# Antibody recognition of a glutaredoxin family protein

The target was a glutaredoxin family protein from Microbacteriaceae.

Target sequence (residues cited without a prefix): MTADTGVTVEAPAITVTIFSKNDCTNCTNTEKQLDRRGVPYREINVQEDTAPREEFGGRTPFEHVVETYGRQMPVVVVNDHARIDWWAGARIDKMLDLVKQFDEVGQLIPEDQRVAR

Starting antibody Fv (heavy chain H: and light chain L:, each numbered sequentially): VH: QVQLVESGGGLIQPGGSLRLSCAASGFNFSKYSFSWVRQAPGKGLEWVSVIYLDGLTDYADSVKGRFTISRDNSKNTLYLQMNSLRAEDTAVYYCARGDGFHGDAKYWGQGTLVTVSS VL: QSALTQPPSASGSPGQSVTISCTGTSSDLGSDGDVSWYQQHPGKAPKLMIYENNKRPSGVPDRFSGSKSGNTASLTVSGLQAEDEADYYCSSEIWRRDTEVFGGGTKLTVL

Predicted complex (target, then binder):
Amino acid sequence: MTADTGVTVEAPAITVTIFSKNDCTNCTNTEKQLDRRGVPYREINVQEDTAPREEFGGRTPFEHVVETYGRQMPVVVVNDHARIDWWAGARIDKMLDLVKQFDEVGQLIPEDQRVAR
Amino acid sequence: QVQLVESGGGLIQPGGSLRLSCAASGFNFSKYSFSWVRQAPGKGLEWVSVIYLDGLTDYADSVKGRFTISRDNSKNTLYLQMNSLRAEDTAVYYCARGDGFHGDAKYWGQGTLVTVSS
Amino acid sequence: QSALTQPPSASGSPGQSVTISCTGTSSDLGSDGDVSWYQQHPGKAPKLMIYENNKRPSGVPDRFSGSKSGNTASLTVSGLQAEDEADYYCSSEIWRRDTEVFGGGTKLTVL
Repeated sequence: MTADTGVTVEAPAITVTIFSKNDCTNCTNTEKQLDRRGVPYREINVQEDTAPREEFGGRTPFEHVVETYGRQMPVVVVNDHARIDWWAGARIDKMLDLVKQFDEVGQLIPEDQRVAR
Repeated sequence: QVQLVESGGGLIQPGGSLRLSCAASGFNFSKYSFSWVRQAPGKGLEWVSVIYLDGLTDYADSVKGRFTISRDNSKNTLYLQMNSLRAEDTAVYYCARGDGFHGDAKYWGQGTLVTVSS
Repeated sequence: QSALTQPPSASGSPGQSVTISCTGTSSDLGSDGDVSWYQQHPGKAPKLMIYENNKRPSGVPDRFSGSKSGNTASLTVSGLQAEDEADYYCSSEIWRRDTEVFGGGTKLTVL
């Protein structure tokens, strides 16, 4: 494995996963507000992504979410490599706290690279 | 004690402009998001605009492009600049603050009346 | 048109209970949507009565209760009193609806 000598790794990248479903206004709004503020995330639509995954112990995304978090969507999972935090539903307070967390460690997408909404 | 006081309402002709103010006291203004909500005479409540504590904004489709919400944290004041006013903008305009959770506007001003009429 | 549908009126006699409904689409009020309720007396600003579906702010009597099931939220006023005569509005906590985040309102009459 070749070391990347040009990169300073002071904090591991915070990962954000949004579990969503079809026809979910709260999911769309959560993504819009995060996109505007430059928080990177992946989206897993539990009604469209139905195959079992190794990352979920062989469970489907839907099975994983329901068994771990609950049925209210979106479920937003934040892994900062020290702990896993999460919330369900549309929470502007949690979204703004997450933006602050990303900003404090310099991991926000630069303004000129963000999705315009 | 939390207090919100709207001002700047009045009678204006269609196509005119007005700027509403909402003076806030009794709390740390910079820590909160604020909304404008209006109510036409004899009608229901209609959300107009929000400004978040980080300065981003959202607008109802009916006012987008004509109204601008803004805030001055140094003056503890919220503003609504209303341009290209129409008769359907006639309403009492309220400013409102949430009490720590979005969608739960606990504190409201008394409202200021805007009448758009020839 | 409001995305949240309320009956235009409701009534009850003193001491009775009345329930006001607020119905939306699955995308507005399903498992995802939190609902607030506001009371408005004539000439007054709205007052928050219920938030997060069923929670009461400090100072709101416990005879006001909220619930949500599926796409329908409900406000129940028990032990009805004359001062409960007012307009009542439901509101969704969803910020992305650029119009009509309030229900159309229900005029509650105490008979």

All structures and binding effects were predicted from computed models of the interface, and none was measured.

## 1. Variant H:D54K/L:S31N

In the starting design, H:Asp54 of CDR-H2 formed a salt bridge with Arg37 and lay against Leu96, while L:Ser31 of CDR-L1 grazed Lys21. When H:D54K/L:S31N was applied, predicted binding went down sharply.

No reliable pose emerged. A lysine facing Arg37 would replace attraction with repulsion, a plausible cause, although the light-chain substitution may have contributed. The starting sequence remained the working design.

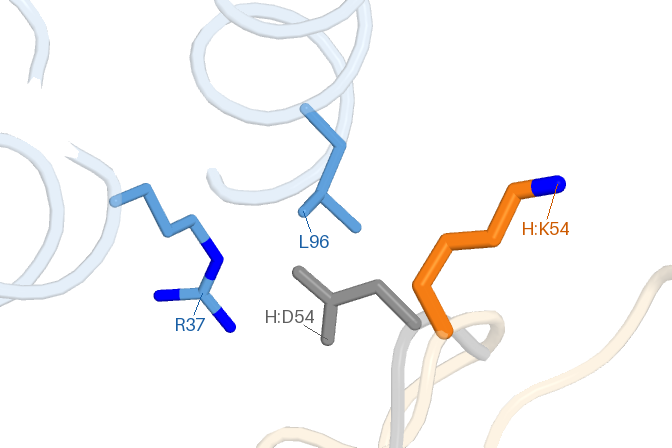
H:D54K near Arg37 and Leu96, with the variant laid onto the earlier pose, the old side chain gray, the new one orange and target residues blue. The close-ups each come from a single predicted structure, whose polar contacts are dashed; the text follows the consensus of the predictions, so the two can differ.

## 2. Variant H:S33H/H:F101E

H:Ser33 in CDR-H1 had no steady target contact, and H:Phe101 in CDR-H3 only brushed Arg91. Computed binding with H:S33H/H:F101E improved.

H:His33 reached Ile92, and H:Glu101 formed a salt bridge with Arg91, though it also lay against the like-charged Asp93. H:Tyr52 gained a hydrogen bond to Gln33. The added packing, the charge pairing or both could explain the gain. This variant became the working design.

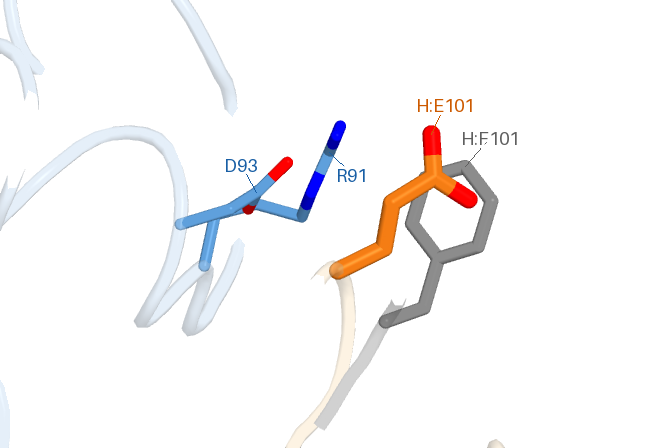
H:F101E beside target residues Arg91 and Asp93.

## 3. Variant L:S26Y/L:S31Q

Within CDR-L1, L:Ser26 rested against Asp23, and L:Ser31 now hydrogen-bonded to Lys21. With L:S26Y/L:S31Q installed, the antibody was predicted to be a roughly equivalent binder.

L:Tyr26 took up a hydrogen bond to Lys21, while L:Gln31 only skimmed Lys21 and Gln72. The lysine had apparently exchanged partners with little net effect. Neither substitution was kept.

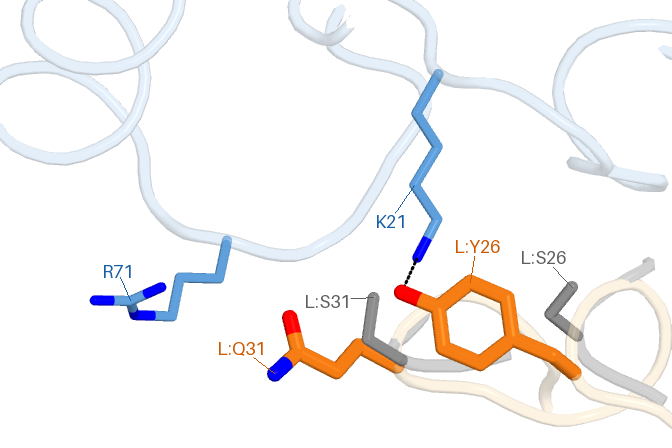
L:S26Y/L:S31Q near Lys21 and Arg71, with the old binder laid onto the new pose.

## 4. Variant H:Y52V/H:D54G

In CDR-H2, H:Tyr52 hydrogen-bonded to Gln33 and leaned on Ile92, while H:Asp54 paired with Arg37. With H:Y52V/H:D54G in place, modelled binding fell steeply.

The variant could not be placed on the target with confidence. Valine lacks the reach and hydroxyl of tyrosine, and glycine offers no charge and can loosen a loop, so either substitution could have been responsible. Both were discarded.

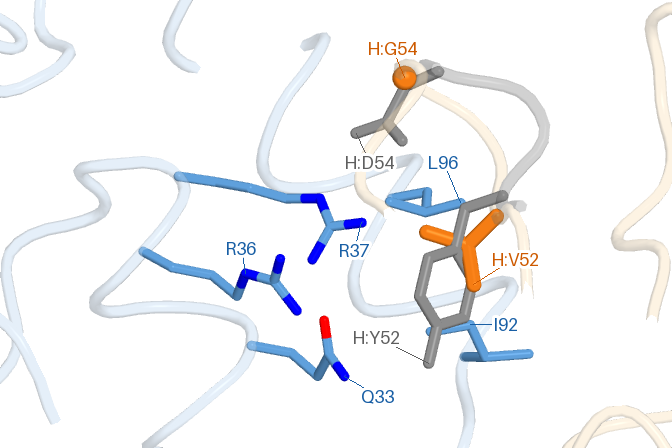
H:Y52V/H:D54G laid onto the earlier pose, among Gln33, Arg36, Arg37, Ile92 and Leu96.

## 5. Variant H:G100I/L:G30S/L:G33T/L:W95E

The glycines made only glancing contacts: H:Gly100 of CDR-H3 with Ile92 and Asp93, and in CDR-L1, L:Gly30 with Asp23 and Thr25 and L:Gly33 with Thr25 and Asn26. L:Trp95 of CDR-L3 lay against Gln33 and Ile92. The predicted effect of H:G100I/L:G30S/L:G33T/L:W95E was improved target engagement relative to the working design.

The pose shifted. L:Thr33 packed against and hydrogen-bonded to Thr25, and L:Glu95 met Thr28, while H:Ile100 and L:Ser30 stayed marginal. L:Ser31 gained a hydrogen bond to the Asp23 backbone, and the L:Asp32 main chain bonded to those of Thr25 and Asn26. H:Glu101 lost its salt bridge with Arg91.

A closer fit of CDR-L1, perhaps stiffened by losing glycines, may have outweighed that loss, but no single substitution could be credited. All four entered the working design.

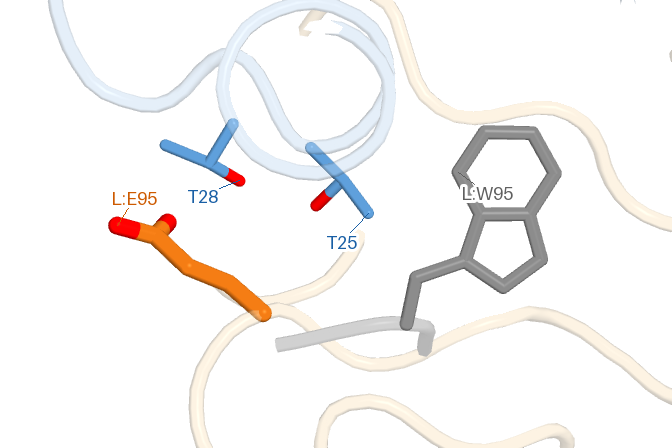
L:W95E near Thr25 and Thr28, with the old binder laid onto the new pose.

## 6. Variant H:L56F

H:Leu56 of CDR-H2 lay against Arg36 and Arg37, both in a target helix. With H:L56F, the binder was predicted to hold the target more firmly.

H:Phe56 kept the same partners. Elsewhere, L:Glu93 lost its packing against Asn29, and L:Asp98 its backbone hydrogen bond to Lys32. The contacts alone did not explain the gain, though a flat aromatic ring may cover arginine side chains better than branched leucine does and permits cation–π attraction. The substitution was carried forward.

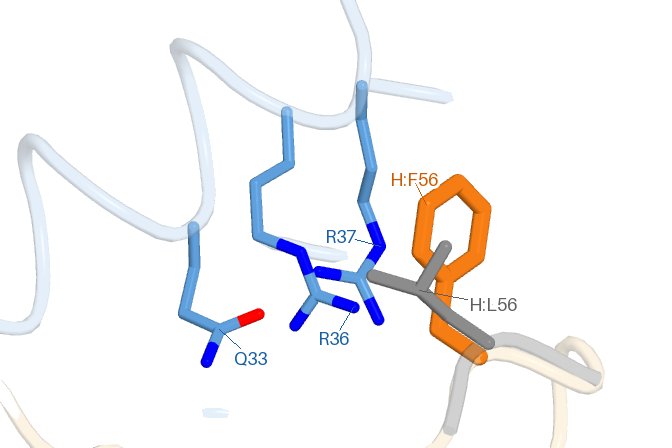
H:L56F beside target residues Gln33, Arg36 and Arg37.

## 7. Variant H:D54E

H:Asp54 formed a salt bridge with Arg37 and touched Leu96. When H:D54E was applied, lengthening the side chain by a methylene group, computed binding went down sharply.

H:Glu54 kept the salt bridge but no longer packed against Leu96, and H:Tyr52 lost its packing against Ile92. Charge alone was evidently insufficient: the longer side chain probably disturbed the loop's fit against these hydrophobic residues. The working design kept aspartate.

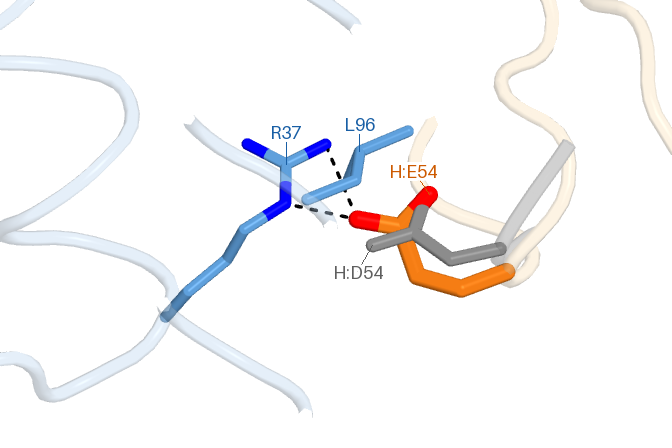
H:D54E with target residues Arg37 and Leu96.

## 8. Variant H:F56E/L:R96Y

H:Phe56 covered Arg36 and Arg37, whereas L:Arg96 of CDR-L3 scarcely reached Thr28. Predicted binding with H:F56E/L:R96Y worsened greatly.

H:Glu56 formed a salt bridge with Arg36 and still touched Arg37, and L:Tyr96 settled against Asn29, Gln33, Ala90 and Ile92. However, main-chain hydrogen bonds from H:Ile100 to Asp93 and from L:Asp32 to Asn26 disappeared, as did the packing of L:Thr33 against Thr25. Removing the phenyl ring may have been costly, or the tyrosine may have wedged neighboring loops away. The pair was dropped.

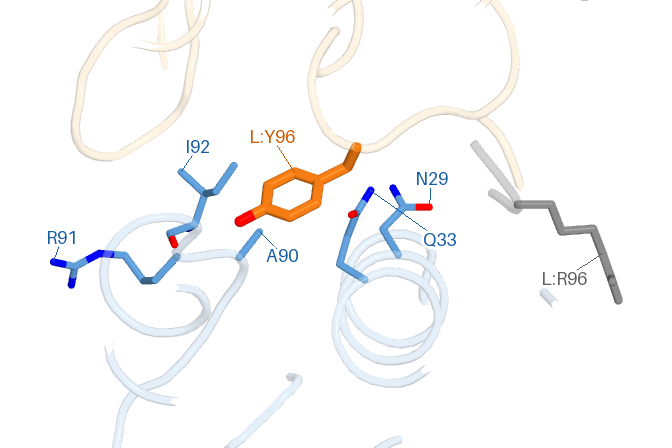
L:R96Y among Asn29, Gln33, Ala90, Arg91 and Ile92, with the old binder laid onto the new pose.

## 9. Variant H:K31D

H:Lys31 of CDR-H1 had no lasting contact with the target. With H:K31D installed, the antibody was modelled as an essentially equivalent binder.

H:Asp31 likewise found no partner, although L:Glu93 regained packing against Asn29. The charge reversal probably lay too far from the target to matter. It was not retained.

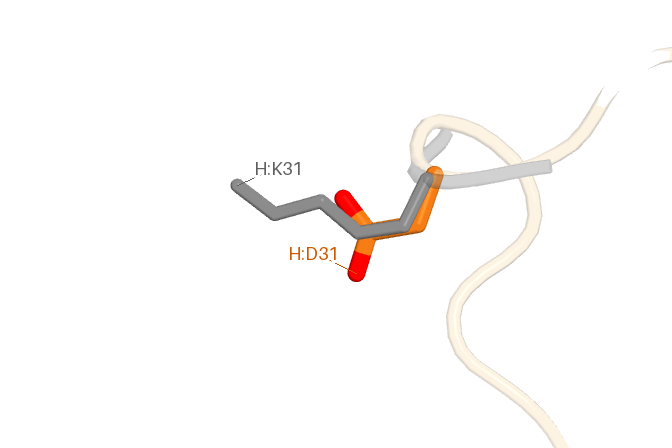
H:K31D, with no target residue close enough to be drawn.

## 10. Variant H:H102N

H:His102 of CDR-H3 lightly touched Ile92. With H:H102N in place, predicted binding stayed about level.

H:Asn102 grazed Ala90 and Ile92. H:Glu101 gained packing against Arg91 and escaped the nearby charge of Asp93, while hydrogen bonds formed from L:Glu95 to Thr28 and from the L:Asp98 backbone to Lys32. Why these seemingly favorable changes brought no gain was unclear. The working design was unchanged.

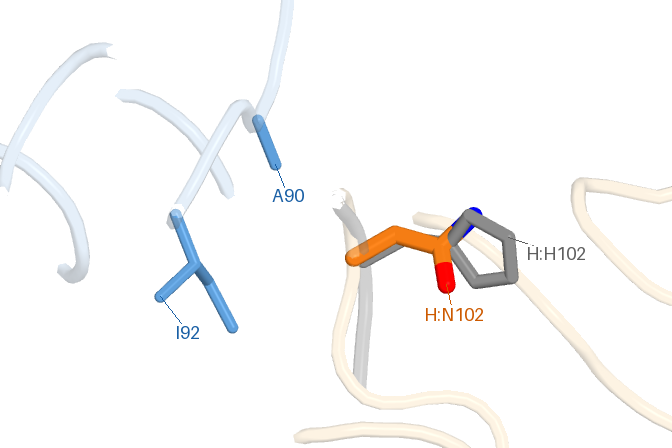
H:H102N beside target residues Ala90 and Ile92.

## 11. Variant L:E93P

L:Glu93 of CDR-L3 hydrogen-bonded to Asn29. L:E93P left computed target engagement comparable to that of the working design.

L:Pro93 only brushed Thr25 and Asn29, while H:His102 gained a hydrogen bond to the Ala90 backbone. The bond to Asn29 was presumably either of little value or compensated for. Proline was not adopted.

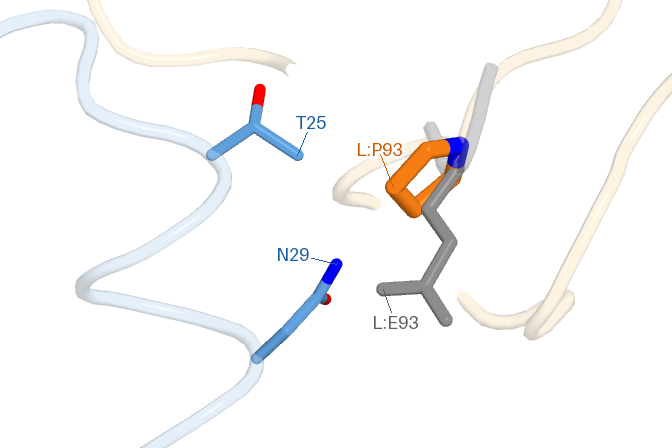
L:E93P near target residues Thr25 and Asn29.

## 12. Variant H:Y52E/H:H102D/L:S31T/L:D32Q

H:Tyr52 rested on Ile92, which H:His102 grazed, and L:Ser31 hydrogen-bonded to Lys21. L:Asp32 formed a salt bridge with Lys21, packed against Lys21 and Met73, and made backbone-mediated hydrogen bonds with Asn26 and Met73. With H:Y52E/H:H102D/L:S31T/L:D32Q, the binder was expected to hold the target far less firmly.

No dependable pose was found. Glutamine would remove the charge that paired with Lys21, and the new carboxylates would suit hydrophobic Ile92 poorly, but these possible causes could not be separated. None of the substitutions was kept.

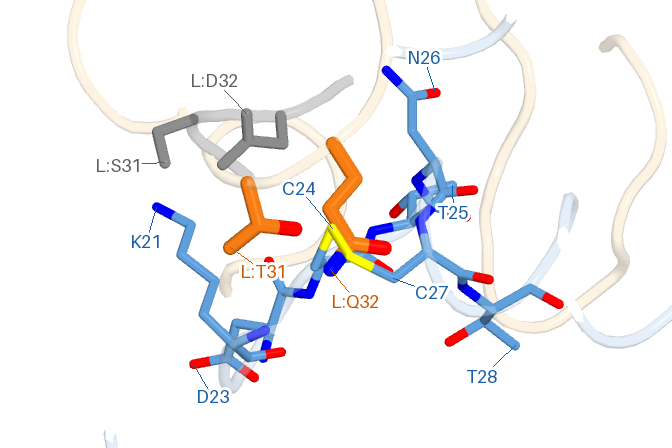
L:S31T/L:D32Q laid onto the earlier pose, beside Lys21 and the target segment from Asp23 to Thr28.

## 13. Variant H:H102N/L:E93P

This variant combined earlier substitutions at H:His102, which skimmed Ile92, and L:Glu93, which bonded to Asn29. When H:H102N/L:E93P was applied, modelled binding stayed roughly flat.

H:Asn102 had only faint contact with Ile92, as did L:Pro93 with Thr25 and Asn29. Both positions appeared tolerant, together as well as singly. The working design stood.

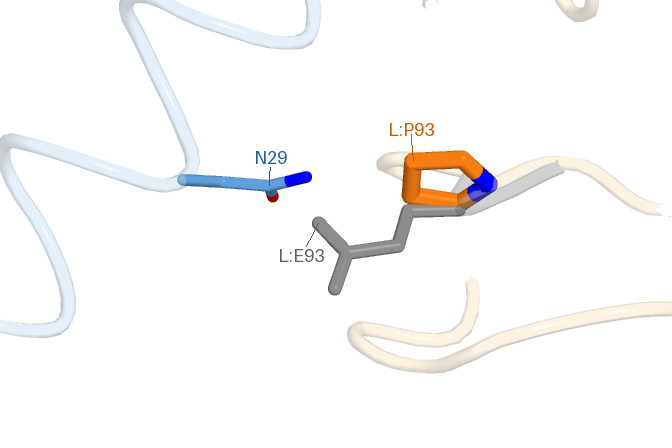
L:E93P beside target residue Asn29.

## 14. Variant L:E93P/L:I94T

In CDR-L3, L:Glu93 bonded to Asn29 and its neighbor L:Ile94 just reached Thr25. Predicted binding with L:E93P/L:I94T held about steady.

L:Pro93 lay against Thr25, and L:Thr94 grazed Thr25 and Asn29. H:His102 met Arg91 and hydrogen-bonded to the Ala90 backbone, and L:Ser30 bonded to the Thr25 backbone, but H:Ile100 lost its main-chain bond with Asp93. Gains and losses may have cancelled, and the pair was not kept.

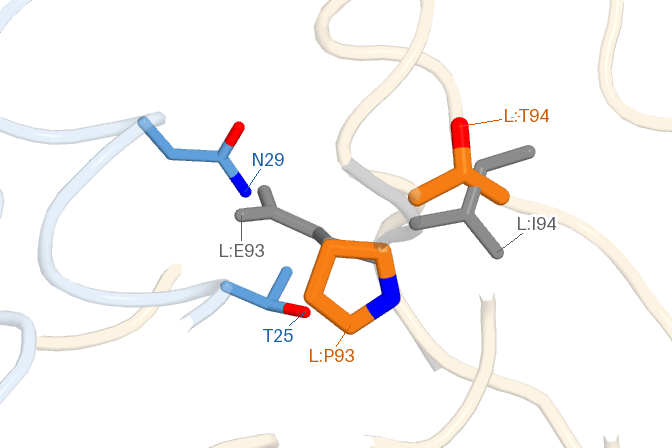
L:E93P/L:I94T near target residues Thr25 and Asn29.

## The final design

The best design was variant 6, which carried H:S33H/H:L56F/H:G100I/H:F101E and L:G30S/L:G33T/L:W95E. It was predicted to bind far better than the starting antibody, with a confidently modelled interface.

Final sequence: VH: QVQLVESGGGLIQPGGSLRLSCAASGFNFSKYHFSWVRQAPGKGLEWVSVIYLDGFTDYADSVKGRFTISRDNSKNTLYLQMNSLRAEDTAVYYCARGDIEHGDAKYWGQGTLVTVSS VL: QSALTQPPSASGSPGQSVTISCTGTSSDLSSDTDVSWYQQHPGKAPKLMIYENNKRPSGVPDRFSGSKSGNTASLTVSGLQAEDEADYYCSSEIERRDTEVFGGGTKLTVL

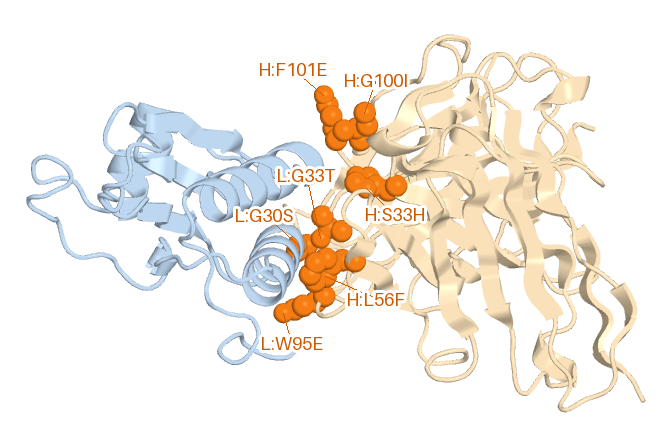
The final complex, with the target pale blue, the binder pale orange and side chains that differ from the start as orange spheres.

## What the target wants from a binder

The predictions favored a closely fitted CDR-H2, with a short acidic side chain, H:Asp54, at Arg37 and Leu96, and an aromatic ring, H:Phe56, over Arg36 and Arg37. Single substitutions supported both preferences. Around them, H:Asp58 paired with Arg36, H:Leu53 covered Leu96, and the rings of H:Tyr52 and H:His33 met Ile92.

The favored light chain offered an acid, L:Asp32, to Lys21 and a small hydroxyl-bearing residue, L:Thr33, to Thr25, while L:Asp98 paired with Lys32. CDR-H3 bonded through its main chain to Ile92 and Asp93. These features were not tested individually.

The predictions argued against lengthening H:Asp54 and, from combined substitutions only, against removing its charge or replacing H:Tyr52, H:Phe56 or L:Asp32. The substitutions tried at H:Lys31, L:Glu93 and L:Ile94, like asparagine at H:His102, made little difference. Overall, the models favored charge pairing that preserved the surrounding packing and backbone hydrogen bonds.